# Fitting a minibinder to a DUF3782 domain-containing protein

The site on this DUF3782 domain-containing protein from Chromatiaceae poses a problem of mixed chemistry. Its largely helical surface places aromatic rings and methionines beside glutamates, aspartates and arginines, so a binder must cover greasy patches without stranding the charges next to them.

The target sequence is: MGHAALKHEVDEIRGYIKELSYQAMRTEMSLNRLSEEMREFKDEMKEFKDEMTAFKDETQRDRRHMNKQWGELANRLGTLVEDIVAPNLPRIAAELLGCDRPDLFAVRVVRRFGGETREYDAMVVCDSAVLINETKSRLLDTHVDAILDKLGEFPSVYPEYAGRRVVGILATLYPDDSVIRRASSKGVLVMGMGDGTMRVLNPDAIDATI

The starting design, a 77-residue minibinder, is: MVPVLLIYFFPFGDEPPIPAVVELSKEEIERRIEETEEAIEFFEELRRKGPYPFQTAFGLRMSRQQLKNLRRALEEA

All structures and changes in binding described here are computed, and none has been checked by measurement. Each design adds mutations to the running best and is compared with it.

## The first strand and the loop after it

Glu15Tyr is predicted to weaken binding. The binder's Glu15 lies in the loop, against target Pro87 and Asn88, and forms a salt bridge with target Arg91. Tyrosine cannot supply that negative charge, which may explain the loss, although the variant's placement is too uncertain to read new contacts from.

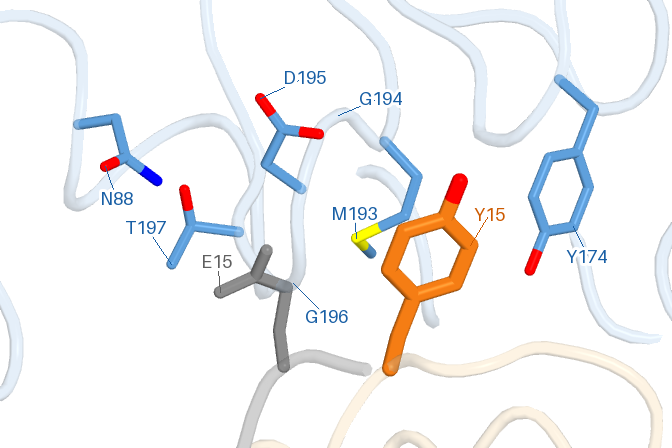
Glu15Tyr with target residues including Asn88, Met193 and Thr197, with the old side chain gray, the new one orange and the target blue. Here and below, any dashes link polar atoms that lie close in one sampled model; the text counts only contacts that most of the models share.

Leu5Phe leaves predicted binding about where it was. On the binder's first strand, leucine touches target Glu37 and Met38, and the larger ring also reaches target Phe41. Other contacts disappear, including a backbone hydrogen bond between binder Phe9 and target Asp83, perhaps cancelling the gain. The starting design remains the running best.

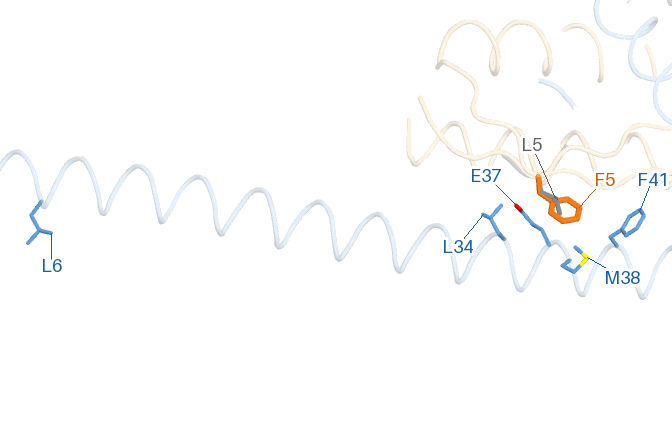
Leu5Phe with target Leu34, Glu37, Met38 and Phe41.

## Aromatic and polar contacts in the loops and helices

Phe10Tyr+Phe42Trp is a poorer predicted binder. The loop's Phe10 nestles among target Asn67, Ile84, Met193 and Thr197, whereas tyrosine leaves these for target Trp70. On the binder's first helix, Trp42 keeps the old contacts with target Gln69, Trp70 and Leu73 and adds Met66. The displaced loop ring is a plausible cause, but the two mutations cannot be separated.

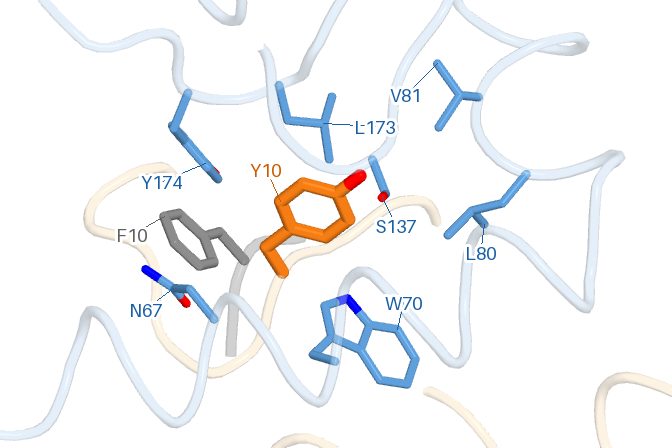
Phe10Tyr with target residues including Asn67, Trp70 and Leu80.

Phe58Gln is computed to be roughly neutral. Both side chains, projecting from the binder's second helix, touch target Phe48, though binder Met62 loses contact with target Phe41 and Met45. A ring seems dispensable here, but the mutation is not kept.

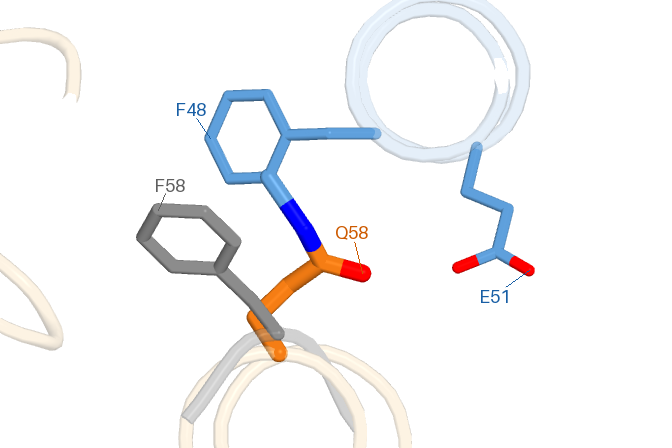
Phe58Gln with target Phe48 and Glu51.

Asp14Thr+Val21Asp is expected to hurt badly. Binder Asp14 forms a salt bridge from the loop to target Arg63, while Val21, on the second strand, rests against target Leu34. The pair removes a matched charge and puts a carboxylate where a hydrophobic contact was. Either could be costly, and the model cannot place this variant reliably.

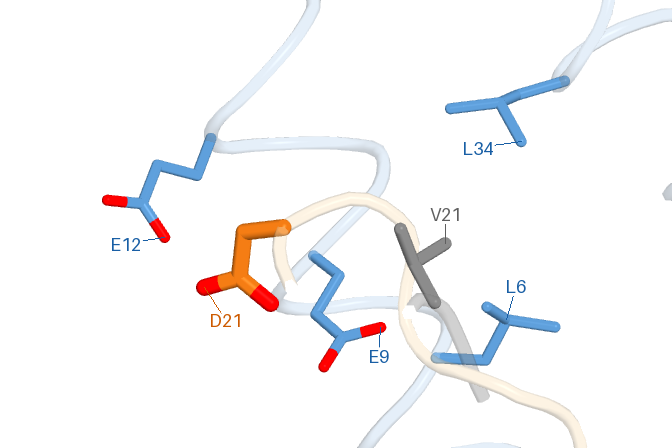
Val21Asp, overlaid on the earlier design's pose, with target Leu6, Glu9, Glu12 and Leu34.

Phe10Asn+Tyr52Asn is predicted to strengthen binding and becomes the running best. Binder Asn10 keeps the contact with target Ile84 and hydrogen-bonds to target Asn67, which phenylalanine could only touch. In the loop between the binder's helices, Asn52 retains tyrosine's contacts with target Asp62 and Met66, and neighboring Pro51 now reaches both. Small amides may fit these partly polar surroundings better than rings do, though neither mutation can claim the credit alone.

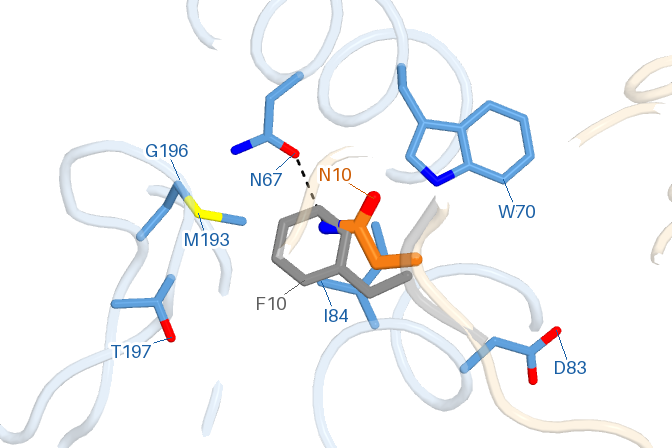
Phe10Asn with target residues including Asn67, Ile84 and Met193.

## Hydrophobic patches along the target's helices

Glu38Phe is computed to be unfavorable. On the binder's first helix, the glutamate touches target Leu77, and the ring extends this to target Leu73 and Arg76. However, binder Asn10 loses its hydrogen bond to target Asn67, and binder Phe12 loses its backbone bond to target Arg63. Extra packing in one place apparently comes at the loop's expense.

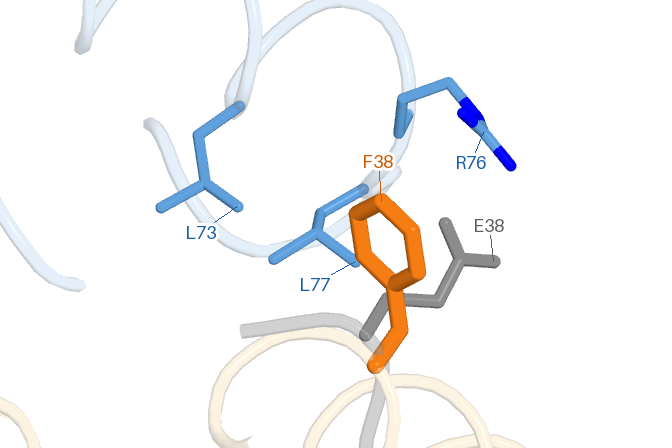
Glu38Phe with target Leu73, Arg76 and Leu77.

Leu5Phe, now alongside the two asparagines, is expected to help and is carried forward. The binder's ring keeps leucine's contacts with target Glu37 and Met38 and adds Leu34 and Phe41. Binder Phe54 gives up some packing, but this time the backbone bond to target Asp83 survives. That may be why a previously neutral mutation is favored here: its value depends on the surrounding design.

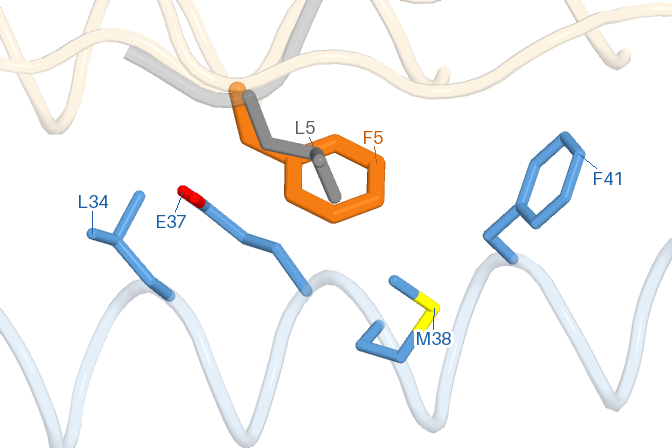
Leu5Phe with target Leu34, Glu37, Met38 and Phe41.

## Around target Trp70 and Asp83

Phe12Ser+Arg31Gln is far less likely to bind, by the model. The binder's Phe12 covers target Met66, Asn67 and Trp70, while serine offers only a backbone hydrogen bond to target Arg63. On the first helix, Gln31 merely grazes target Leu77 and Thr79, where arginine lay against Thr79. Binder Asn10 also loses its hydrogen bond. Removing the ring looks the likelier culprit, though it is not tested alone.

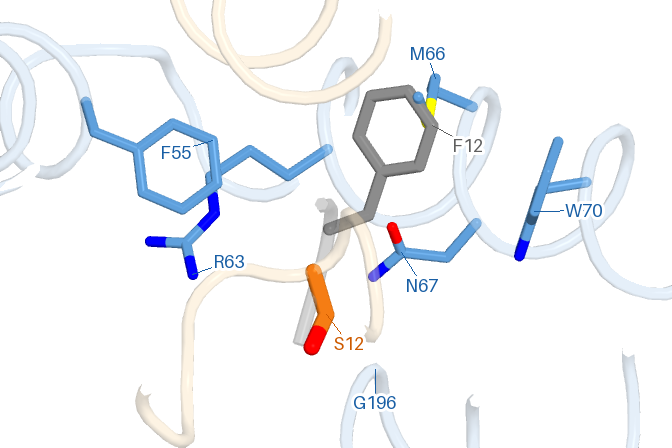
Phe12Ser with target residues including Arg63, Met66, Asn67 and Trp70.

The predicted effect of Tyr8His+Phe58Leu is weaker binding. Tyr8, on the binder's first strand, spans target Glu82, Asp83, Ala86, Pro87 and Val107. The smaller histidine hydrogen-bonds to Asp83 but no longer reaches Glu82 or Val107, and binder Arg32 loses its salt bridge to that same aspartate. Binder Leu58 keeps target Phe48 and trades Met45 for Glu51. Because position 58 tolerated glutamine in an earlier background, suspicion falls tentatively on the histidine.

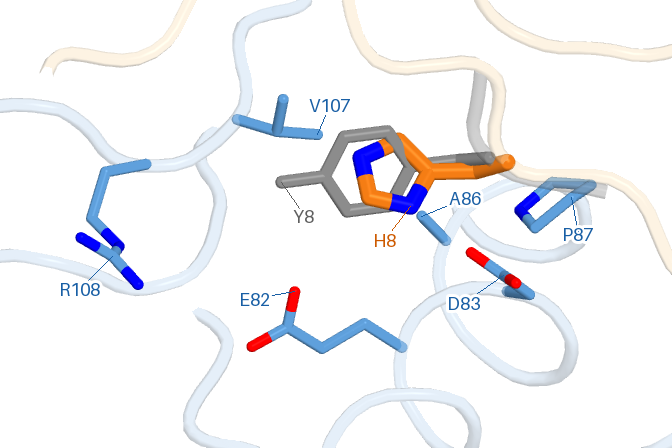
Tyr8His with target residues including Glu82, Asp83, Pro87 and Val107.

Pro11Val+Phe12Tyr is computed to be strongly unfavorable. Binder Val11 touches target Trp70 as proline does, but lacks its backbone constraint. Binder Tyr12 leaves target Met66, reaches Gly71, Ile84 and Met193, and makes new hydrogen bonds. Meanwhile, the links from binder Asn10 to target Asn67 and from binder Asp14 to target Arg63 break. The loop appears to rearrange, and its new contacts seem not to repay what is lost.

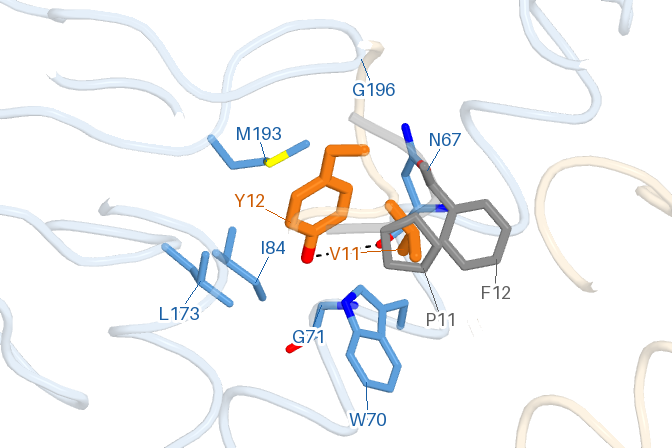
Pro11Val+Phe12Tyr with target residues including Asn67, Trp70, Gly71 and Ile84.

## Charged patches and the ends of the binder

Gln55Arg is a better predicted binder and takes over as the running best. On the binder's second helix, glutamine touches target Phe55, Glu58 and Arg63, with a backbone hydrogen bond to Glu58. Arginine forms a salt bridge with that glutamate, and binder Phe54 gains contacts with target Phe48, Glu51 and Met52. These gains seem to outweigh having a positive charge near target Arg63.

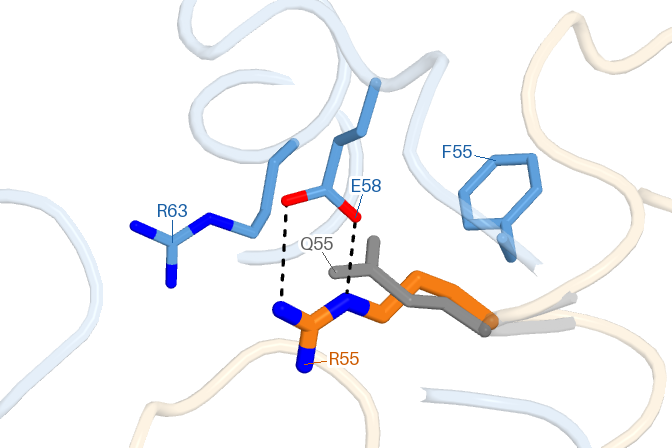
Gln55Arg with target Phe55, Glu58 and Arg63.

Pro3Trp makes little difference to predicted binding and is left behind. Near the start of the binder's first strand, tryptophan keeps the backbone hydrogen bond to target Arg33 but loses proline's contact with target Leu34. The large ring finds no new partner.

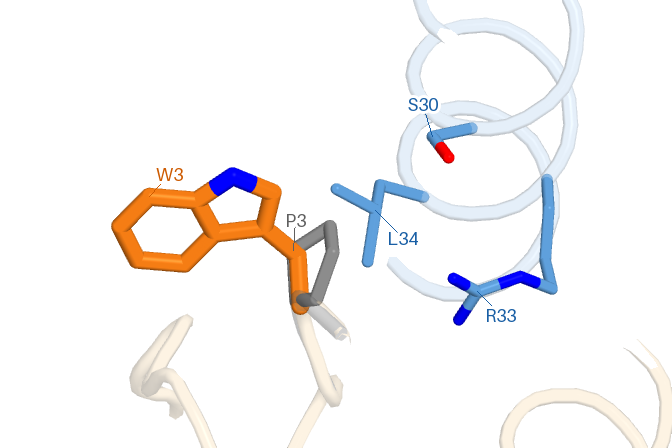
Pro3Trp with target Ser30, Arg33 and Leu34.

Glu35Trp+Asn69Lys is predicted to weaken binding sharply. Glu35, on the binder's first helix, hydrogen-bonds to both the side chain and backbone of target Thr79. Tryptophan still touches target Leu77 and Thr79 but replaces those bonds with one to the Leu77 backbone. On the second helix, Lys69 turns a simple contact with target Glu37 into salt bridges with Glu37 and Glu40. Yet binder Pro3 and Val21 both come away from target Leu34, and Pro3 loses its bond to target Arg33, suggesting a wider shift that the new charge pairs cannot offset.

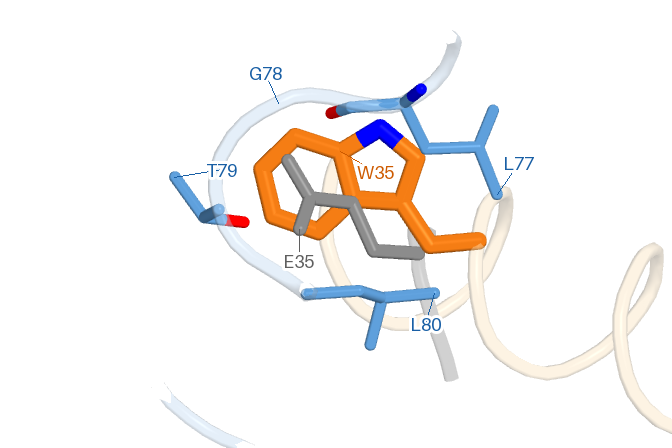
Glu35Trp with target Leu77, Gly78, Thr79 and Leu80.

## The first strand near target Phe41 and Asp83

Ile7Val+Phe9Tyr is expected neither to help nor to hurt appreciably, and is not adopted. Binder Val7 still touches target Phe41, and Tyr9, at the start of the loop, keeps the backbone hydrogen bond to target Asp83. Since that bond uses no side-chain atoms, an added hydroxyl plausibly matters little.

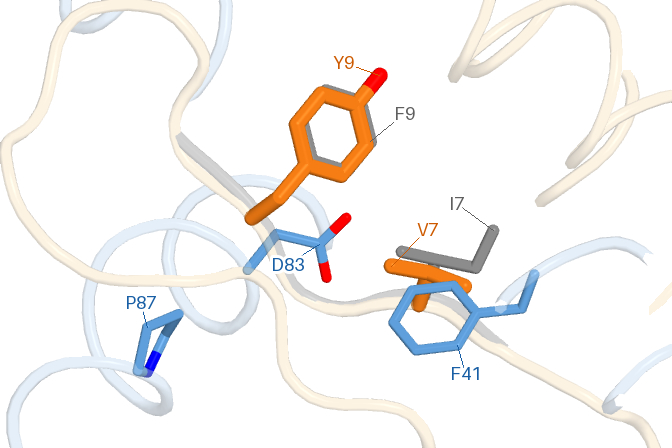
Ile7Val+Phe9Tyr with target Phe41, Asp83 and Pro87.

## The whole interface

The best design overall carries Leu5Phe+Phe10Asn+Tyr52Asn+Gln55Arg. It is a far better predicted binder than the starting design, and its interface is modelled with confidence.

Its sequence is: MVPVFLIYFNPFGDEPPIPAVVELSKEEIERRIEETEEAIEFFEELRRKGPNPFRTAFGLRMSRQQLKNLRRALEEA

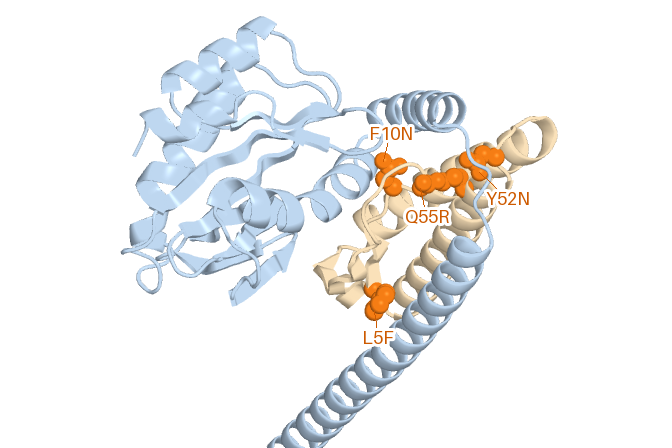
The final complex, with the target pale blue, the binder pale orange and side chains that differ from the start as orange spheres.

The predictions favor hydrophobic side chains over the target's greasy patches: phenylalanine at binder position 5 against target Met38 and Phe41, given a suitable background, and Pro11 and Phe12 against target Trp70. They also support keeping binder Tyr8 beside target Pro87 and Val107, and binder Val21 on target Leu34, though the evidence for positions 8, 11, 12 and 21 comes from paired mutations.

At polar spots, the predictions favor matched partners: binder Glu15 for target Arg91, binder Arg55 for target Glu58 and, less certainly, binder Asp14 for target Arg63 and binder Glu35 for target Thr79. Asparagines at binder positions 10 and 52 are favored as a pair, with the first bonding to target Asn67. Positions 3, 7, 9 and 58 tolerate some change.

The models disfavor designs that put aromatic rings in place of binder Glu15, Glu35 or Glu38, or that unsettle the loop from positions 10 to 15. On this target, a new contact is expected to help only when the important contacts elsewhere survive it.